# Reading a Nanobody Interface, One Side Chain at a Time

The chemical problem here is a mixed surface. Leu56, Trp57, Pro59 and Ile60 of the target form a greasy patch, with Leu13 as a further greasy contact. Around them are polar and charged groups: His9, His18, His63, Arg48 and Asp53. A binder has to cover the grease without leaving those groups poorly matched.

The target is a prephenate/arogenate dehydrogenase domain-containing protein from Planctomycetota, possibly one domain of it. The binder is a nanobody, numbered sequentially along the chain shown. Every structure and every binding outcome in this talk is computed from modeled complexes, not measured, so whether any of these designs really binds is unknown.

Target sequence: MLRRTPEEHDQALARTSHLPHLVAAALAGSLSEEDTELSATGLRDTTRIAAGDPSLWVPIFQHNSSAITTALARFQAQLEEFSDGLRRDDGCALQKLLEEAKRKRDGLG

Starting binder sequence: QVQLQESGGGLVQPGGSLRLSCAASGTTLEDYPVGWYRQAPGKERELVASIEPSGYAFYAESVEGRFTISRDNVKNTLYLQMNSLKPEDTAMYYCRDDYYDSWGQGTQVTVSS

In silico complex, binder last:
């Protein structure tokens, strides 16, 4: 059985648990009241875990902030690629980004 | 279906100890953060302690140094060891799976002289 160092475990959790929670919360928090009335299914699915208890999550974020910040930087870079594709009206770039995302998501099951 | 069942509550004198248990089925407690909450009469539920998949634990300021959360991955059971109990700790105690938003039925802890 493979064992991770404490730092490797923290980095893995940052990518697989902490960042997903942070991103869901950020997405939910970015919307207006009107937006929440109009987009029930997709918004609900992508932000479900944002309904978790903030008092549980704040200490987690503070404890693992370095690893979370690193994971967040990678996510922000991915968002910038999408944003750049939109700004340039680059359908090929957007297609490629979406195909790679789909491939990875399909591997999760 | 996620099911959580607490046990181990009771009546104890100030300064005493209790160990709460929360048996889980339909989920694996090791996979995400889980916690113990409490609700005193007339108050909102509050987080008392939580534990990460890594085993790292967090505590409310009011219980730090007195309470210890732990998880037995083989039994899929969450524990709360409560030492140096005070009347202010009197409450219904719940375990909660934050990821699936599931609660147990609770176990009463009463600390009185």
């Amino acid at each position: 059985m493979l064992r991770r160092t404490p730092e490797e475990h923290d980095q893995a959790l940052a990518r697989t648990s902490h960042l997903p929670h942070l991103v869901a919360a950020a997405l939910a928090g970015s919307l207006s009241e009107e937006d929440t009335e109009l987009s029930a299914t997709g918004l609900r699915d992508t932000t479900r875990i944002a309904a978790g208890d903030p008092s549980l999550w704040v200490p987690i974020f503070q404890h693992n902030s370095s690893a979370i910040t690193t994971a967040l930087a990678r996510f922000q870079a991915q968002l910038e690629e999408f944003s750049d594709g939109l700004r340039r009206d680059d359908g090929c770039a957007l297609q490629k980004l979406l195909e790679e995302a789909k491939r990875k998501r399909d591997g999760l099951g | 279906q996620v099911q959580l069942q607490e046990s181990g509550g009771g009546l104890v004198q100030p300064g005493g100890s209790l160990r709460l248990s929360c048996a889980a089925s339909g989920t694996t407690l090791e996979d995400y953060p889980v916690g113990w909450y409490r609700q005193a009469p007339g108050k909102e539920r509050e987080l008392v302690a939580s534990i990460e998949p890594s085993g790292y634990a967090f505590y409310a300021e009011s219980v730090e140094g007195r309470f210890t959360i732990s998880r037995d991955n083989v039994k899929n059971t969450l524990y709360l060891q409560m030492n140096s109990l005070k009347p202010e700790d009197t409450a219904m105690y719940y375990c909660r799976d934050d990821y699936y938003d599931s609660w147990g039925q609770g176990t009463q802890v009463t600390v009185s002289s």

In the starting model, the binder's Pro33, in CDR1, packs against Leu56, Trp57 and Ile60. In CDR2, Phe58 covers Pro59, Ile60 and His63, Glu52 hydrogen-bonds to His18, and Ser50, Pro53, Ser54 and Tyr56 add smaller contacts. In CDR3, Asp98 hydrogen-bonds to Trp57 and to the backbone of Asp53, while Tyr99 uses its own backbone to hydrogen-bond to Arg48. This is the first running best. Each variant changes one or two residues of whichever design holds that place.

## 1. Tyrosine in place of Asp98

The binder bearing tyrosine in place of Asp98 is predicted to underperform the running best by a wide margin, so the start stays in place. Asp98 sits in CDR3, where it touches Gly52 and Leu56 and makes its two hydrogen bonds, to Trp57 and the Asp53 backbone. With tyrosine, the model no longer places the residue confidently. A likely reason is that a bulky, uncharged ring cannot stand in for a small, negatively charged side chain.

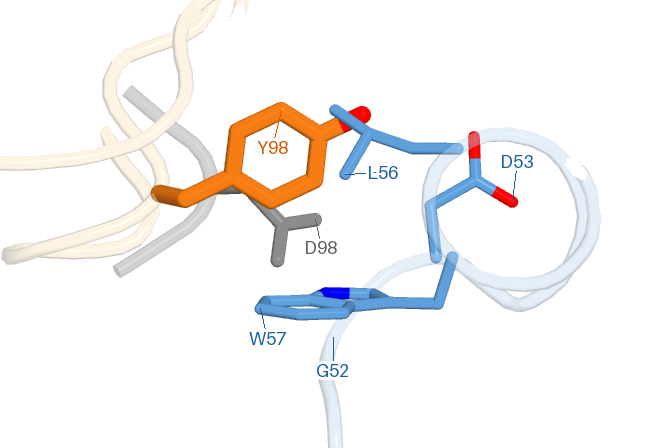
Tyrosine in place of Asp98, laid onto the earlier design's pose, near target Gly52, Asp53, Leu56 and Trp57; the old side chain is gray, the new one orange and the target blue. Here and below, any dashes link polar atoms that lie close in one sampled model; some don't hold up in repeat predictions, and the text doesn't count them.

## 2. Arginine in place of Ser54, glutamate in place of Tyr100

The entry for arginine in place of Ser54 with glutamate in place of Tyr100 lists its predicted effect on binding as unfavorable, and the running best is unchanged. Ser54, in CDR2, rests on the target's His9, and Arg54 still does. Tyr100, in CDR3, only grazes Arg48, and so does Glu100, despite its opposite charge. Tyr32 even gains packing on Trp57. The contacts do not explain the loss, and the pair cannot be separated here.

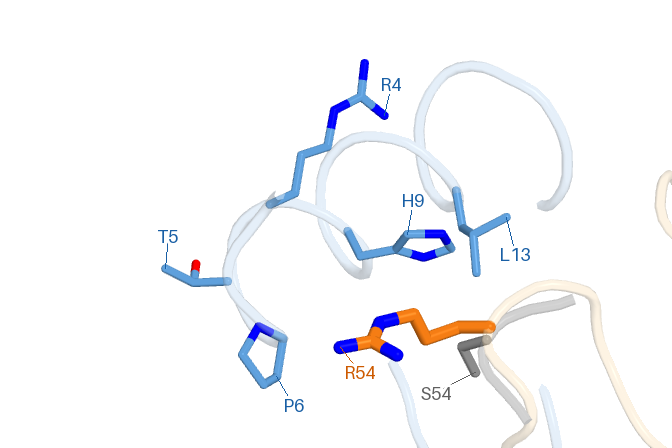
Arginine in place of Ser54, with target residues Arg4, His9 and Leu13 among those drawn.

## 3. Isoleucine in place of Phe58

For isoleucine in place of Phe58, the model expects binding to fall, and the substitution is not carried forward. Phe58 lies in CDR2 and spreads over Pro59, Ile60 and His63. Isoleucine keeps only the contact with Pro59. It is just as greasy but smaller and not aromatic, which probably leaves too little surface to cover both Ile60 and the His63 ring.

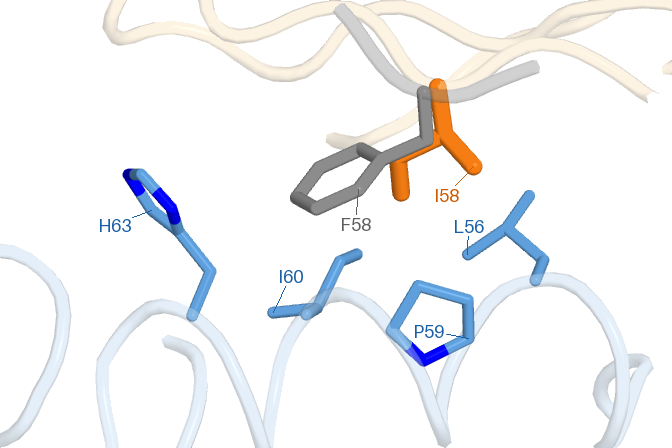
Isoleucine in place of Phe58, beside target Leu56, Pro59, Ile60 and His63.

## 4. Arginine in place of Pro33, tryptophan in place of Glu52

The binder bearing arginine in place of Pro33 and tryptophan in place of Glu52 is predicted to fall far short of the running best, which stands. Pro33 packs on Leu56, Trp57 and Ile60; Glu52 hydrogen-bonds to His18 and also touches Ile60. Neither new residue is placed with confidence. One plausible problem is a positive charge set against a greasy patch, but tryptophan also removes a charged partner for His18, and this variant cannot divide the blame.

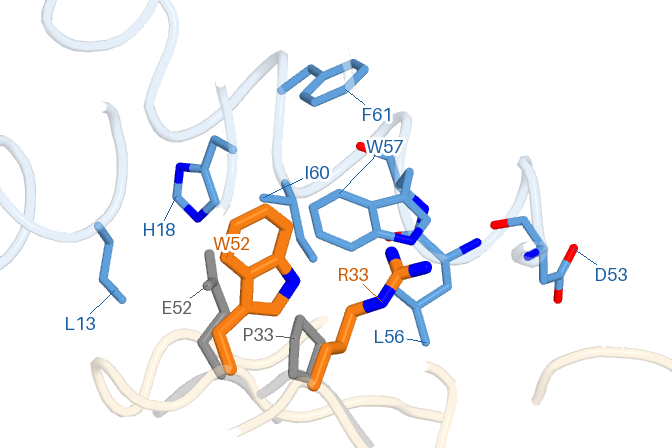
Arginine in place of Pro33 and tryptophan in place of Glu52, laid onto the earlier design's pose, near target His18, Leu56, Trp57 and Ile60.

## 5. Valine in place of Pro33

The entry for valine in place of Pro33 lists its predicted effect on binding as strongly unfavorable, and the running best keeps its proline. This time CDR1 changes alone, and the newcomer is greasy and similar in size. Even so, the model loses its confident view of how the residue meets Leu56, Trp57 and Ile60. Greasiness alone therefore does not seem to be enough. Proline's rigid ring may matter, though the contacts cannot prove it.

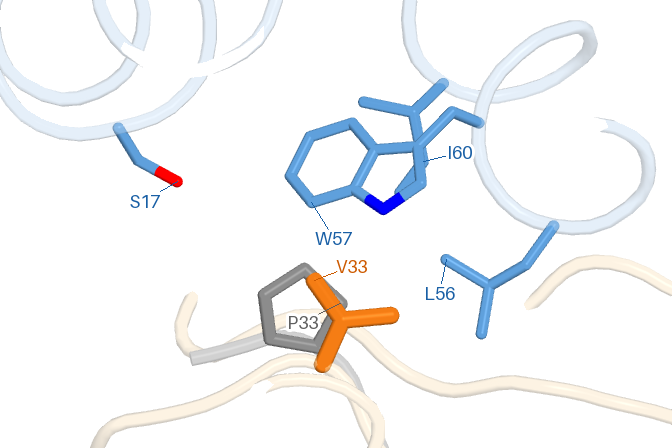
Valine in place of Pro33, with target Ser17, Leu56, Trp57 and Ile60.

## 6. Threonine in place of Tyr56, leucine in place of Phe58

For threonine in place of Tyr56 together with leucine in place of Phe58, the model expects binding to fall, so neither substitution is kept. Both positions are in CDR2. Thr56 still packs on His63, as the tyrosine did. Leu58 holds Pro59 and Ile60 but loses His63. As with isoleucine, the likely cost at 58 is the aromatic ring, although the smaller residue at 56 may contribute.

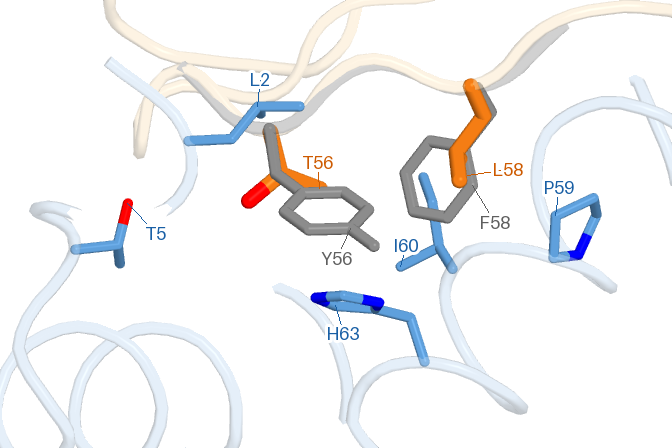
Leucine in place of Phe58 and threonine in place of Tyr56, near target Pro59, Ile60 and His63.

## 7. Threonine in place of Ser54, lysine in place of Phe58

The binder bearing threonine in place of Ser54 and lysine in place of Phe58 is predicted to underperform the running best heavily, and the start remains the reference. Ser54 touches His9, while Phe58 covers Pro59, Ile60 and His63. Neither replacement gets a confident placement. Lysine is the likelier culprit, since it puts a positive charge where a greasy ring had been, but the two changes arrive together.

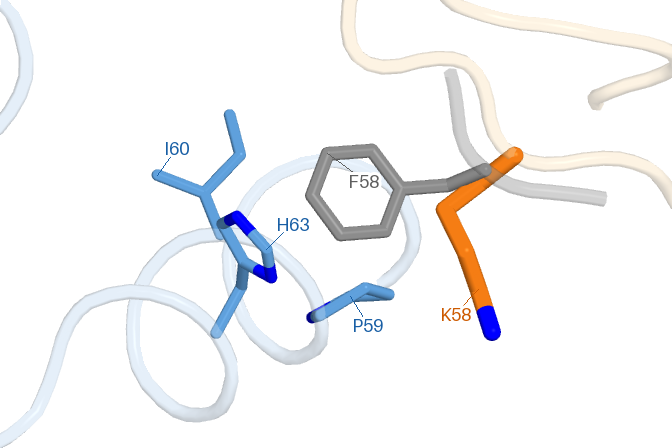
Lysine in place of Phe58, facing target Pro59, Ile60 and His63.

## 8. Tyrosine in place of Ser54

The entry for tyrosine in place of Ser54 lists its predicted effect on binding as favorable, and this variant becomes the running best. Serine reaches only His9 on the target; tyrosine packs on both His9 and Leu13. Elsewhere, the binder's Tyr32 now packs on Trp57, and Tyr56 gains a hydrogen bond to His63. The simplest inference is that a large aromatic side chain covers surface that serine is too small to reach.

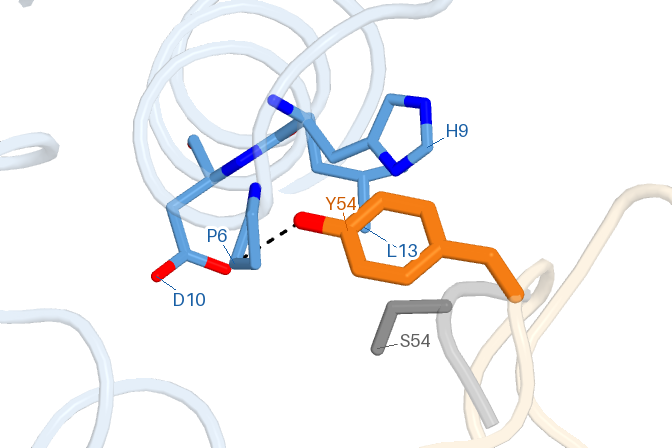
Tyrosine in place of Ser54, with target Pro6, His9, Asp10 and Leu13.

## 9. Leucine in place of Pro33, serine in place of Asp98

For leucine in place of Pro33 with serine in place of Asp98, the model expects binding to fall steeply, and the Tyr54 design stays in front. The substitutions strike both the CDR1 packing on Leu56, Trp57 and Ile60 and the CDR3 hydrogen bonds to Trp57 and the Asp53 backbone. Neither new residue is confidently placed. Serine is small and polar like aspartate but uncharged, so the missing charge may matter; the pair leaves that open.

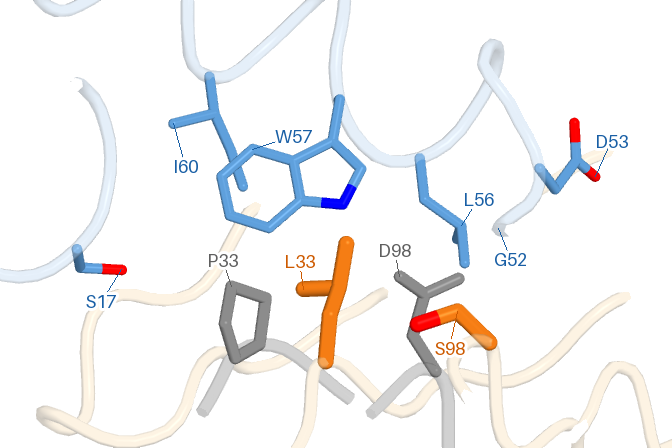
Leucine in place of Pro33 and serine in place of Asp98, near target Asp53, Leu56, Trp57 and Ile60.

## 10. Isoleucine in place of Tyr54

The binder bearing isoleucine in place of Tyr54 is predicted to underperform the running best, so the tyrosine is retained. Isoleucine still packs on His9 and Leu13, and Leu47 picks up a contact with Ser55. What disappears is the hydrogen bond from the binder's Tyr56 to His63. Reaching the same two target residues is evidently not the whole story; the aromatic ring probably suits His9 better than a smaller aliphatic chain does.

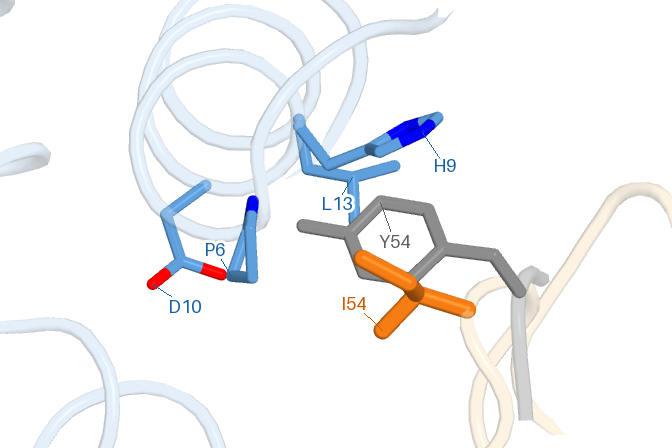
Isoleucine in place of Tyr54, beside target Pro6, His9, Asp10 and Leu13.

## 11. Serine in place of Tyr56, asparagine in place of Arg96

The entry for serine in place of Tyr56 with asparagine in place of Arg96 lists its predicted effect on binding as strongly unfavorable, and the running best holds. Tyr56 both packs on His63 and hydrogen-bonds to it. Arg96, in CDR3, makes only slight contact with Ala51, Gly52 and Asp53. Neither replacement is placed confidently. Losing the tyrosine's bulk beside His63 is a reasonable suspect, but this variant does not isolate it.

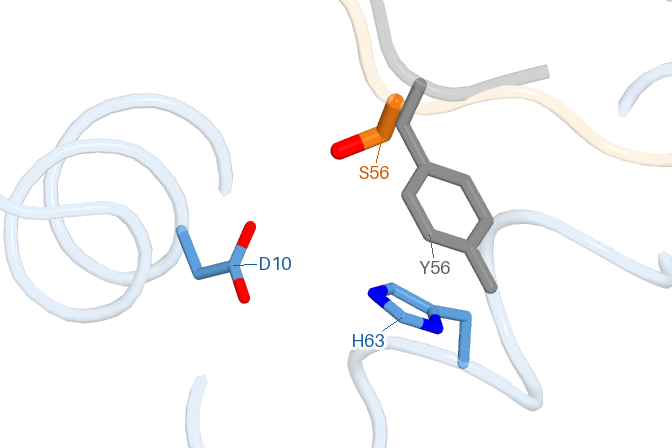
Serine in place of Tyr56, with target Asp10 and His63.

## 12. Phenylalanine in place of Tyr100

For phenylalanine in place of Tyr100, the model expects binding to hold, at about the level of the running best, which is left as it was. Tyr100 sits in CDR3 and just grazes Arg48; Phe100 does the same. The substitution removes only a hydroxyl, and since that group makes no listed hydrogen bond to the target, its loss probably costs little.

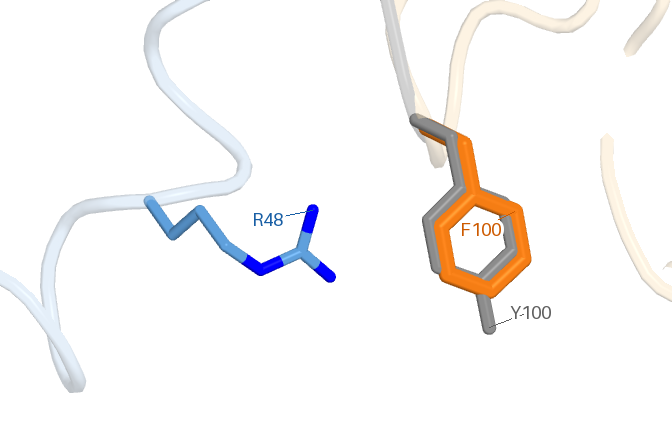
Phenylalanine in place of Tyr100, near target Arg48.

## 13. Serine in place of Tyr54, threonine in place of Phe58

The binder bearing serine in place of Tyr54 and threonine in place of Phe58 is predicted to do worse than the running best, and both aromatics stay. Ser54 only skims His9, Asp10 and Leu13, and Thr58 keeps Pro59 but loses Ile60 and His63. Hydrogen bonds from Tyr56 to His63 and from Tyr99 to Arg48 also go, as does Tyr32's packing on Trp57. New contacts from Leu47 to Ser55 and Tyr56 to Pro59 do not make up for it. Two small side chains likely cover too little, with the shares unknown.

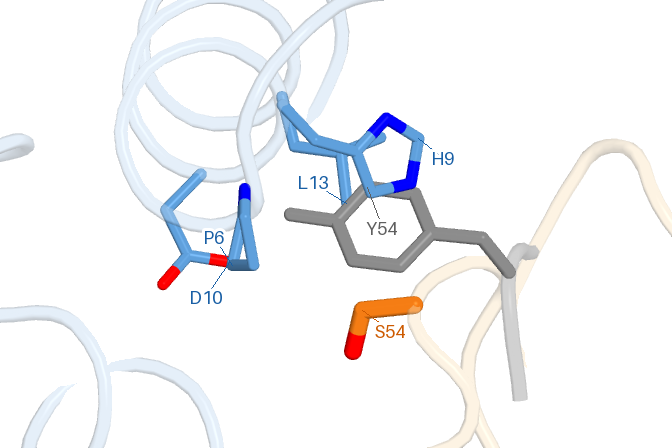
Serine in place of Tyr54, with target Pro6, His9, Asp10 and Leu13.

## 14. Leucine in place of Pro33

The entry for leucine in place of Pro33 lists its predicted effect on binding as strongly unfavorable, and the running best is untouched. Here leucine is tested without a change at Asp98. It is greasy, yet the model has no confident placement for it against Leu56, Trp57 and Ile60. As with valine, the inference is that this spot needs something more particular than grease, perhaps proline's rigidity.

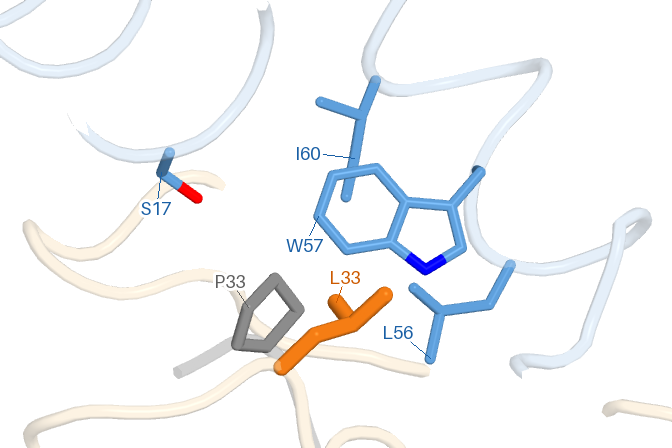
Leucine in place of Pro33, laid onto the earlier design's pose, near target Ser17, Leu56, Trp57 and Ile60.

## 15. Tyrosine in place of Asp98, with Tyr54 present

For tyrosine in place of Asp98, now alongside Tyr54, the model expects binding to fall sharply, and Asp98 stays. The aspartate's hydrogen bonds to Trp57 and the Asp53 backbone are again at stake, as is its packing on Gly52 and Leu56. Once more the new residue lacks a confident placement. The improved CDR2 does not rescue the change, consistent with a need for a small, charged side chain here.

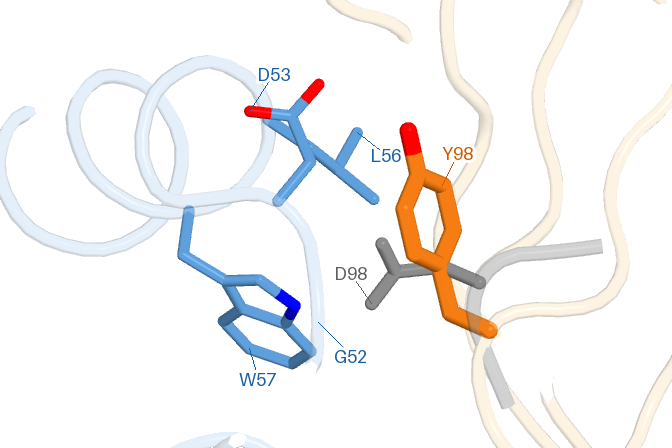
Tyrosine in place of Asp98, with target Gly52, Asp53, Leu56 and Trp57.

## 16. Valine in place of Pro53, valine in place of Phe58

The binder bearing valine in place of both Pro53 and Phe58 is predicted to trail the running best by a large margin, so neither valine is adopted. Pro53 packs on Leu13, and Phe58 on Pro59, Ile60 and His63. The model places neither valine with confidence. Valine is greasy but much smaller than phenylalanine, which probably hurts at 58; the part played by 53 is unresolved.

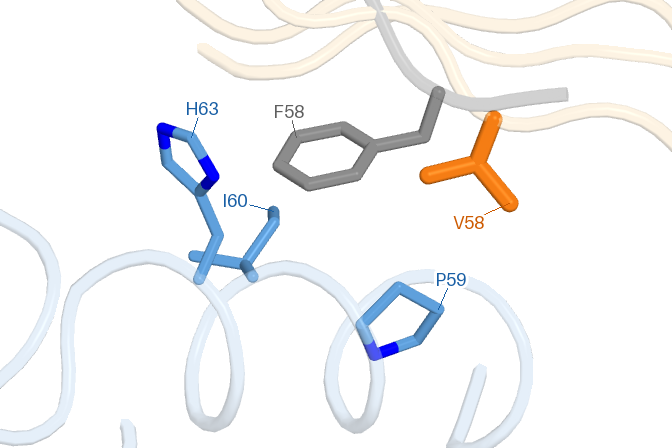
Valine in place of Phe58, near target Pro59, Ile60 and His63.

## 17. Glycine in place of Ser50, histidine in place of Arg96

The entry for glycine in place of Ser50 with histidine in place of Arg96 lists its predicted effect on binding as favorable, and this variant takes over as the running best. Ser50, in CDR2, packs on Leu56, which Gly50 hardly meets. His96 makes no lasting contact with the target, where Arg96 had made only slight ones. Meanwhile Leu47 gains Ser55 and Phe58 gains Leu56, though Phe58 gives up His63 and Tyr56 loses its hydrogen bond there. Perhaps the smaller glycine leaves room for its neighbors around Leu56, but the credit cannot be split between the two substitutions.

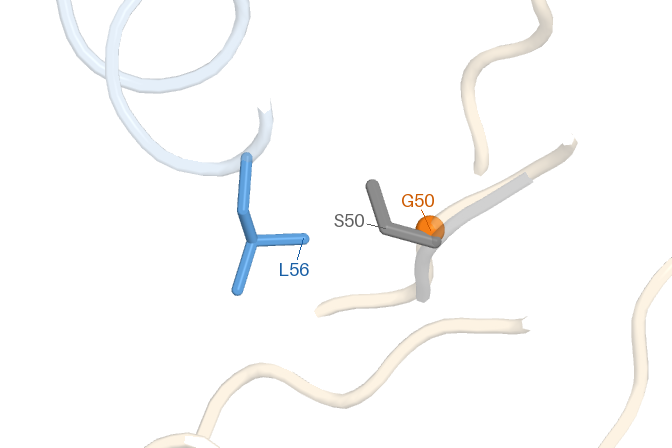
Glycine in place of Ser50, facing target Leu56.

## The final design

The overall best carries Tyr54, Gly50 and His96, and is predicted to bind far better than the start. Confidence in its modeled interface is moderate.

Final binder sequence: QVQLQESGGGLVQPGGSLRLSCAASGTTLEDYPVGWYRQAPGKERELVAGIEPYGYAFYAESVEGRFTISRDNVKNTLYLQMNSLKPEDTAMYYCHDDYYDSWGQGTQVTVSS

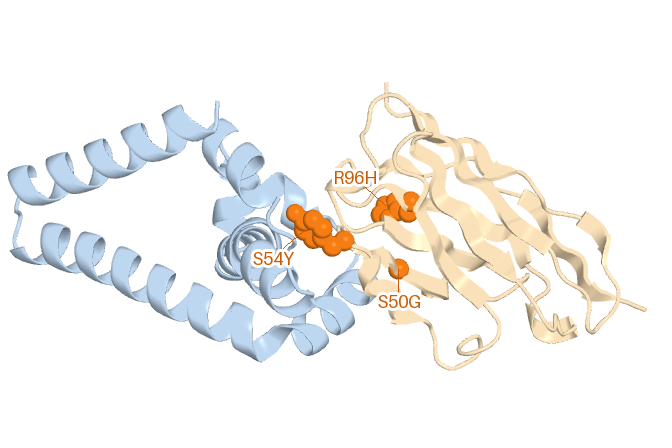
The whole final complex, with the target in pale blue, the binder in pale orange and the side chains that differ from the start as orange spheres.

## What this target wants from a binder

The predictions favor keeping proline at 33, against Leu56, Trp57 and Ile60. Valine and leucine each fail there on their own, so a greasy side chain is not sufficient. They also favor aspartate at 98, hydrogen-bonded to Trp57 and the Asp53 backbone; tyrosine fails there twice, while serine was tried only alongside a change at 33.

At 58, they favor a large aromatic over Pro59 and Ile60. Isoleucine falls short alone, and leucine, threonine, valine and lysine all appear in weaker pairs. At 54, tyrosine is preferred over His9 and Leu13: it beats serine and isoleucine in direct comparisons, while arginine and threonine were tested only in pairs.

Some lessons are softer. Tyr56 beside His63 and Glu52 beside His18 look worth keeping, but their replacements never came alone, and the same is true of Pro53 on Leu13. Glycine at 50 and histidine at 96 are favored only as a pair. Position 100 tolerates phenylalanine, so it seems a poor place to look for large gains.

What to avoid, as far as these predictions go, is swapping the aromatics at 54 and 58 for small or aliphatic side chains, or giving up the charge at 98.